Substitutions in an antibody Fv modelled against an Arthrobacter Hpt domain

The surface in question was a helical face of an Hpt domain-containing protein from Arthrobacter, where nonpolar side chains lie among charged ones. Every structure and binding outcome described here came from a prediction model, and none was measured.

Target sequence: MAANKRPPLVTWSVLRRLEDEFDDPAPARSFVRDFIAYWDDRYLRLVHTVEGGDAAASLDALLSVRITATMIGATRLARLTADLESTLKRGDLGAVAEGLPEMKDCAAATIRELTRKYVNTER

Starting Fv: VH: EVQLVESGGGLVKPGGSLRLSCAASGFSIFLALMHWVRQAPGKGLEWVSSIIPLLDETYYADSVKGRFTISRDNSGNSLFLQMNSLRVEDTAVYYCARVGYNFPGRGFHYDFANWGQGTLVTVSS VL: QSVLTQTPSASGTPGQRVTISCSGSRSIISGNYLYWFQQFPGAAPQLLIYRGNKRASGVPARFSGSKSDTSASLAISGLRSEDEAHYYCAAMDVISMSIVFGGGTKVTVL

Backbone model:
Amino acid sequence: MAANKRPPLVTWSVLRRLEDEFDDPAPARSFVRDFIAYWDDRYLRLVHTVEGGDAAASLDALLSVRITATMIGATRLARLTADLESTLKRGDLGAVAEGLPEMKDCAAATIRELTRKYVNTER
Amino acid sequence: EVQLVESGGGLVKPGGSLRLSCAASGFSIFLALMHWVRQAPGKGLEWVSSIIPLLDETYYADSVKGRFTISRDNSGNSLFLQMNSLRVEDTAVYYCARVGYNFPGRGFHYDFANWGQGTLVTVSS
Amino acid sequence: QSVLTQTPSASGTPGQRVTISCSGSRSIISGNYLYWFQQFPGAAPQLLIYRGNKRASGVPARFSGSKSDTSASLAISGLRSEDEAHYYCAAMDVISMSIVFGGGTKVTVL
């Protein structure tokens, strides 16, 4: 039995590393706030491209989510997004569409954790 | 101000190796979609390789796959191209380019493109 | 494999309007990924137009871009001798994560 160990919603060492790339923690917090603020628009754009049957635009939207999620340590969302990318590369846009609700729920949970444990803690 | 400065070009015999460097300033290479683009003498621009920010995912033109390796060093804010098994047809000016930048929370933006001045690689027997 | 096709040359006299065309697939030409680069002899390319019709900072208004589903155009109005250069259309191909270049157009000022 292969253990499909699910990544945590947030891998905090990634955010610590992102802060270390800058002399000041404020840029990393700003990146996380921007992710939270624009997630709904990004998700709706992804849904639009998938429902429109535009595989190239859908792949671009999925790549954008995966890279952004990875950078802020949203590891579970990044994993789910990578799985959707693989599905899309196999040509199964219908299966991508079926996976979008789980992605949305994962993002919502991730955003709650980031908001509570990172954004709202201190400056 | 965004700047890209290539180095490491030179004369090498077929089958040889060279490592190109690109020093970046004015932006974090960690967040950039970075490319190597080459131009053979008297010819047009040809994409060679790309590296995605954060993910270590790399992409190569068919003509260089298995021979060239793109990499980066985030602490030194630098991009590299390791070129092995060089052929005469690899003779070109090699440019480092930023075409794409990942803004956290907003995704990739492609509203700009920045180029270095290039470094010449000559492969000649 | 994606291809952008340009005619290899164009010419005009000072003051004339010169138009350069670039053709390709809908997925490459449409959207926010299309560029025009200007390259003088011995120099690196320089960004002229992005998103098919937006001028980069410092680019004179006599340069303009337009696009349709499968083609793009660069127009140089009021042609000047300093406009003699190679011009490349280019697109960000998000499937291959590569830059697709046209073959280039040499503009000659007569």

H: and L: mark the binder's heavy and light chains, each numbered sequentially, and unprefixed residues belong to the target. Each mutant was built on and compared with the working design, the best so far. Initially this was the starting Fv, which the model could not place reliably on the target.

1. The first mutant combined H:p.Asn102Gly and H:p.Gly105His in CDR-H3, where neither original residue had assignable contacts. In the prediction, the pair appeared to compromise binding. The mutant could not be placed either, so no contacts explained the difference, and it was set aside.

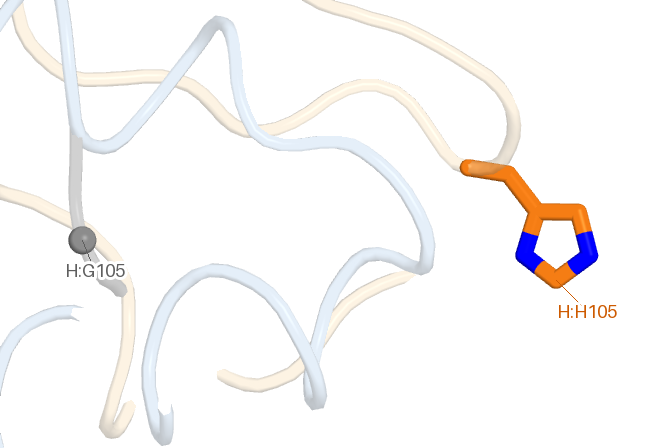
H:p.Gly105His, with no target residue near enough to draw; close-ups show old side chains in gray, new ones in orange and target residues in blue. Each close-up shows one of several predicted models, with close polar atoms joined by dashes; only those that persist from model to model count as bonds in the text.

2. H:p.Gly105Arg and H:p.Arg106Gly moved an arginine one step along the same loop, again from positions without defined contacts. Given this exchange, the model expected improved binding, and a credible complex emerged. H:Arg105 lay against Tyr38 and made a backbone hydrogen bond with Arg42, while H:Gly106 only grazed Arg42, Arg45 and Ser64. The new arginine may have supplied useful packing, or removing the old one may have eased repulsion near the target's arginines. Both substitutions entered the working design.

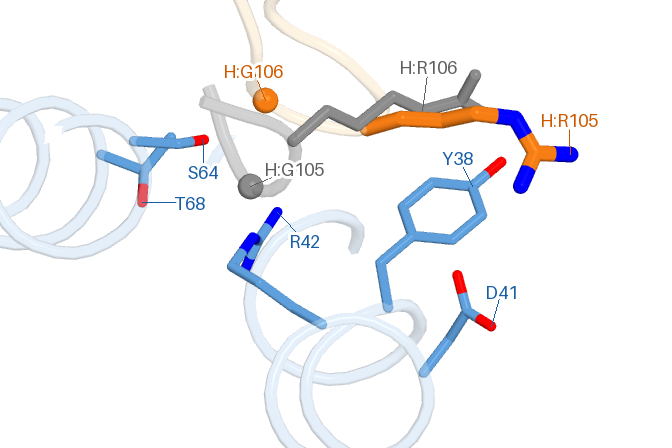
H:p.Gly105Arg and H:p.Arg106Gly with Tyr38, Asp41, Arg42, Ser64 and Thr68.

3. H:p.Arg105Val replaced the residue contacting Tyr38 and Arg42, and L:p.Val94Gly removed a CDR-L3 side chain that brushed Ala56 and Leu59. Against the working design, predicted binding was far looser, with no reliable placement. Valine probably lacked the reach to cover Tyr38, but glycine could also have loosened CDR-L3. Neither was kept.

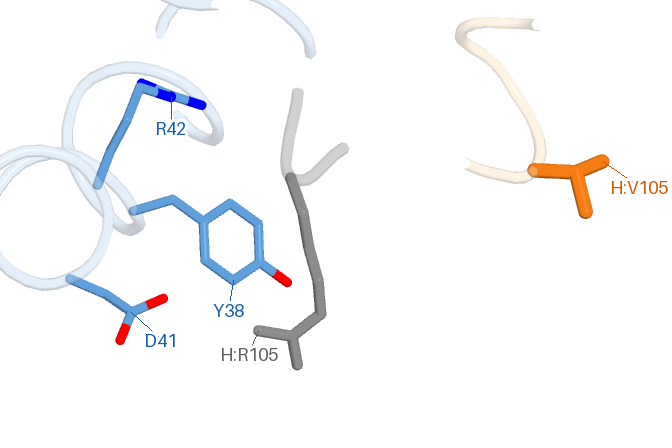
H:p.Arg105Val with Tyr38, Asp41 and Arg42.

4. H:p.Leu54Ser changed a CDR-H2 residue resting on Ile67 and Met71, while H:p.Tyr110Ala removed a CDR-H3 ring that packed against and hydrogen-bonded to Asp60. The model's call was no real difference. Serine still touched Met71, alanine made no persistent contact, and H:Leu31 gained packing on Met71. That gain may have offset the losses, and the tyrosine seemed dispensable in this combination. The working design stood.

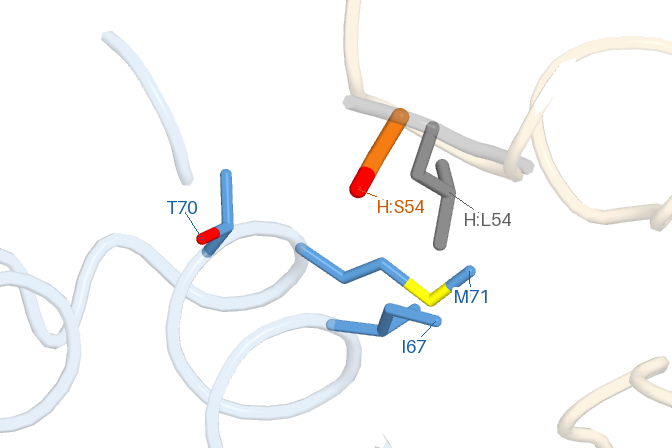
H:p.Leu54Ser with Ile67, Thr70 and Met71.

5. L:p.Ile95Phe altered a CDR-L3 residue lying against Leu59 and Lys89. If it was introduced, binding was predicted to improve. The phenylalanine kept those partners and also reached Ala55 and Ala56. Alanines leave room on a helix surface, and the broad ring plausibly covered nonpolar area that isoleucine had missed. It was carried forward.

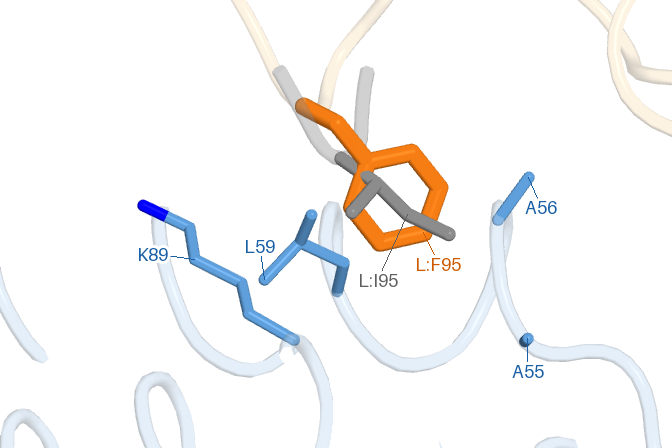
L:p.Ile95Phe with Ala55, Ala56, Leu59 and Lys89.

6. H:p.Phe30Ala removed a CDR-H1 ring touching Phe22, and H:p.Ile52Asp replaced a CDR-H2 residue packed on Ile67. Following these substitutions, the modelled complex was much less stable and had no dependable orientation. A carboxylate is costly to bury against isoleucine, which made the aspartate a likely culprit, although the lost ring could have contributed. Both were discarded.

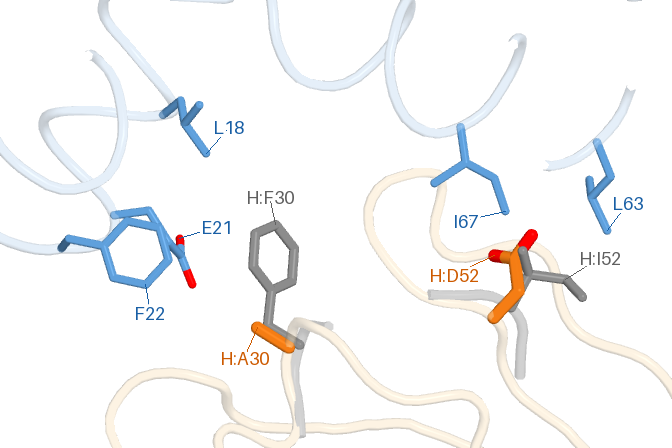
H:p.Ile52Asp and H:p.Phe30Ala with Leu18, Glu21, Phe22, Leu63 and Ile67.

7. H:p.Leu55Tyr changed a CDR-H2 contact with Ile67 and Thr70, and H:p.Phe103Pro changed a CDR-H3 contact with Ile67. Per the model, the pair appeared to compromise binding severely, leaving the Fv without a convincing placement. Tyrosine may have crowded the helix, while proline both removed a ring and constrained the backbone. Their effects could not be separated, and neither was retained.

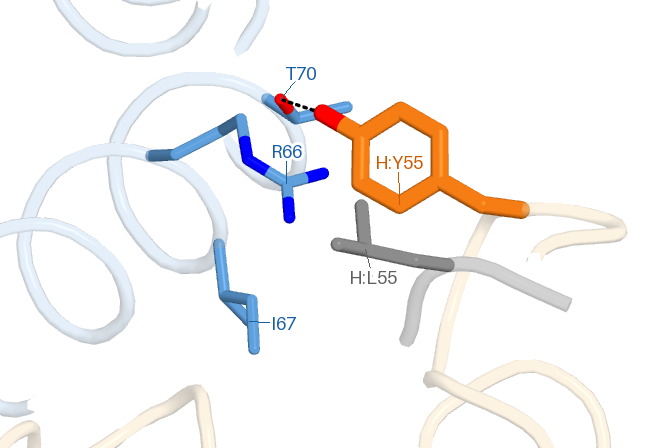
H:p.Leu55Tyr with Arg66, Ile67 and Thr70.

8. H:p.Pro104Val replaced a CDR-H3 residue only marginally in contact with Phe31 and Arg42. Given this substitution, the model expected essentially unaltered binding. Valine packed against Asp34 and Tyr38, but the added contact brought no clear benefit, perhaps because it was offset by the loss of proline's rigidity. The working design kept proline.

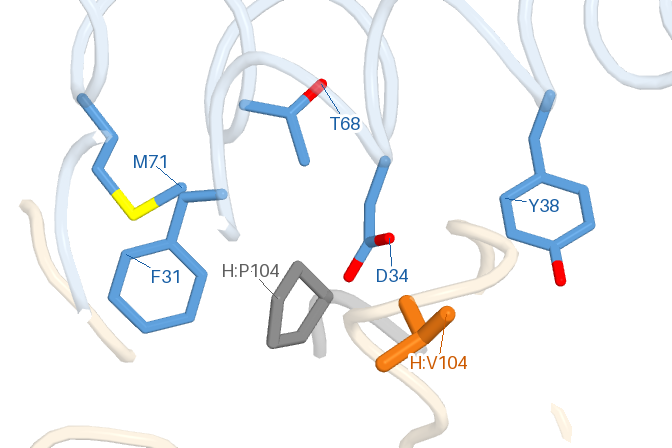
H:p.Pro104Val with Phe31, Asp34, Tyr38, Thr68 and Met71.

9. H:p.Glu57Arg reversed the charge of a CDR-H2 residue salt-bridged to Arg66. It came with H:p.Arg105Trp, at a position that in the current model only skimmed Asp34. Compared with the working design, the pair produced far looser predicted binding and no trustworthy complex. Facing Arg66 with another arginine would turn attraction into repulsion, though the bulky tryptophan might also have fitted poorly. Both were dropped.

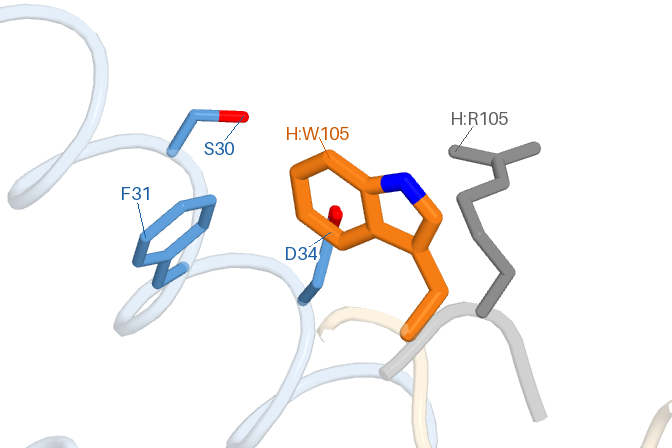
H:p.Arg105Trp with Ser30, Phe31 and Asp34.

10. H:p.Leu55Gly removed the side chain lying on Ile67 and Thr70, and H:p.Tyr110Leu replaced the tyrosine engaging Asp60. The computed call was much worse, and the Fv lost its defined position. Since mutant 4 had tolerated losing that tyrosine, suspicion fell mainly on the glycine, although leucine beside Asp60 could have carried its own penalty. The mutant was set aside.

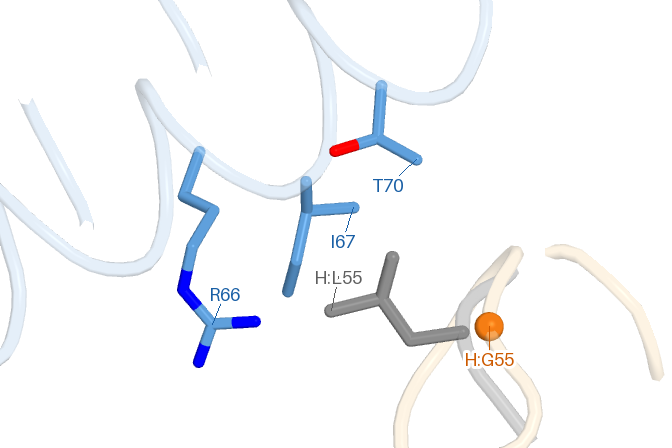
H:p.Leu55Gly with Arg66, Ile67 and Thr70.

11. H:p.Gly106Tyr added a ring where glycine had made glancing contact with Arg42 and Arg45. With it in place, binding was predicted to weaken. The tyrosine merely brushed Arg42. Elsewhere, H:Phe30 gained packing on Glu21 and L:Phe95 lost its packing on Lys89. The loop may have needed glycine's small size or flexibility, which would also fit the gain when glycine replaced arginine here in mutant 2. Glycine stayed.

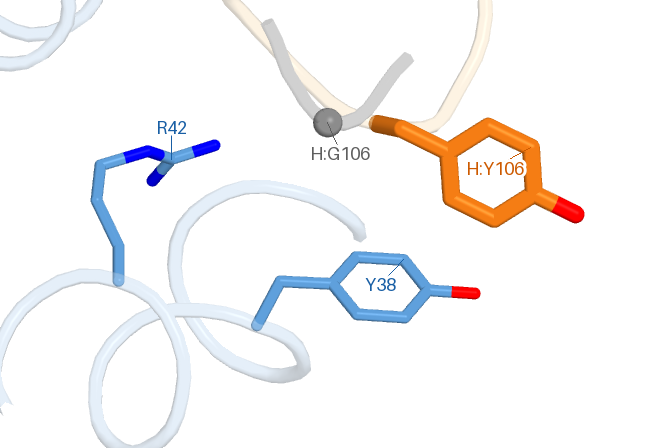
H:p.Gly106Tyr with Tyr38 and Arg42.

12. H:p.Leu54Val shortened the residue packed on Ile67 and Met71. Following this substitution, the complex was predicted to be more stable. Valine kept those contacts and added Thr70, and H:Tyr101 gained a hydrogen bond to Ser64. A compact branched side chain probably let the loop sit closer while preserving nonpolar packing that the serine of mutant 4 had partly lost. Valine joined the working design.

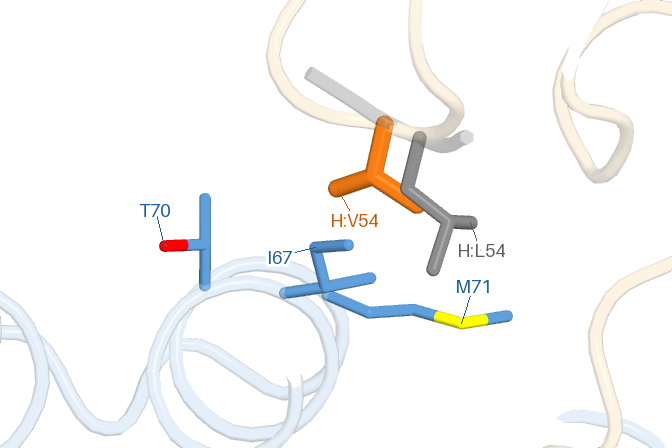
H:p.Leu54Val with Ile67, Thr70 and Met71.

13. H:p.Phe30Tyr changed a residue that by then had no persistent target contact, and L:p.Val94Leu lengthened one resting on Ala56 and Leu59. In the prediction, the pair appeared to boost binding. H:Tyr30 also stayed clear of the target, whereas L:Leu94 packed on Leu59 and Asp60. The H:Tyr101 hydrogen bond to Ser64 dropped out in this comparison. Leucine's longer reach was the more obvious explanation, but it was not tested alone. Both were carried forward.

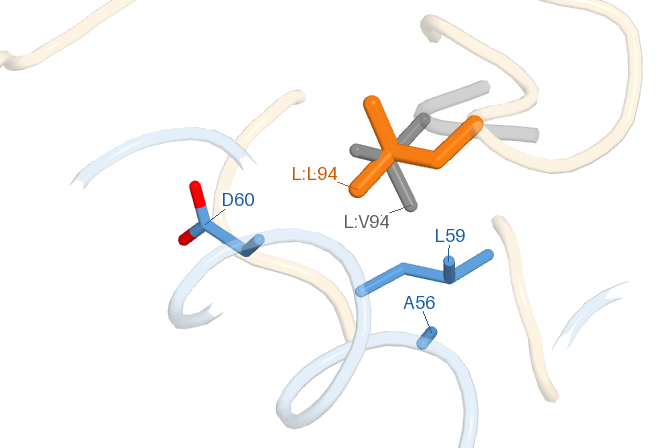
L:p.Val94Leu with Ala56, Leu59 and Asp60.

14. H:p.Phe103Ile replaced the ring on Ile67, and L:p.Phe95Ser replaced the ring spanning Ala55, Ala56, Leu59 and Lys89. Given both, the model expected greatly diminished binding. The Fv shifted, with H:Ile103 now on Met71 and L:Ser95 scarcely reaching Leu59 and Lys89. H:Leu55 lost its packing on Arg66, and H:Arg105 its backbone hydrogen bond with Arg42. The rings had probably helped hold the orientation, though their shares were unresolved. Neither substitution was kept.

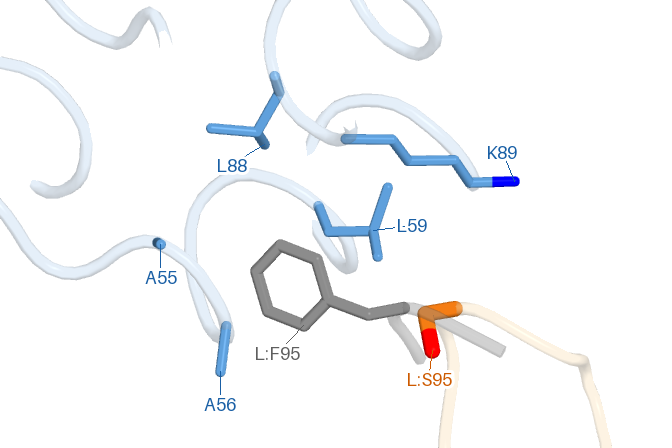
L:p.Phe95Ser with Ala55, Ala56, Leu59, Leu88 and Lys89.

The best design overall was mutant 13, which carried H:p.Phe30Tyr, H:p.Leu54Val, H:p.Gly105Arg, H:p.Arg106Gly, L:p.Val94Leu and L:p.Ile95Phe. It had a confidently modelled interface and was predicted to bind far better than the starting Fv.

Final Fv: VH: EVQLVESGGGLVKPGGSLRLSCAASGFSIYLALMHWVRQAPGKGLEWVSSIIPVLDETYYADSVKGRFTISRDNSGNSLFLQMNSLRVEDTAVYYCARVGYNFPRGGFHYDFANWGQGTLVTVSS VL: QSVLTQTPSASGTPGQRVTISCSGSRSIISGNYLYWFQQFPGAAPQLLIYRGNKRASGVPARFSGSKSDTSASLAISGLRSEDEAHYYCAAMDLFSMSIVFGGGTKVTVL

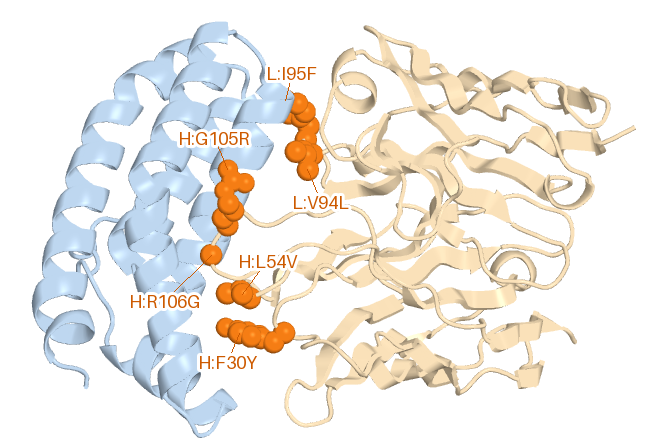
The final complex, with the target in pale blue, the binder in pale orange and side chains that differ from the start as orange spheres.

The predictions favored nonpolar cover over two patches of the target. Around Ile67, Thr70 and Met71, this came from H:Ile52, H:Val54, H:Leu55, H:Tyr101 and H:Phe103, with H:Leu31 bridging Met71 and Phe31. Around Leu59, it came from L:Leu94 and L:Phe95, with L:Met97 on nearby Leu63. The clearest preferences, each tested alone, were valine over leucine at H:54, phenylalanine over isoleucine at L:95 and glycine over tyrosine at H:106.

Polar partners completed the final model: acidic H:Glu57 paired with Arg66, L:Tyr33 hydrogen-bonded to Asp60, and H:Tyr101 to the Ser64 backbone. The long side chain of H:Arg105 lay on Tyr38, though its charge sat close to the like charge of Arg45.

The predictions argued against bulk at H:106 and, less directly because those substitutions came in pairs, against a charge on Ile67, a positive residue facing Arg66, and giving up the leucine at H:55 or the rings at H:103 and L:95.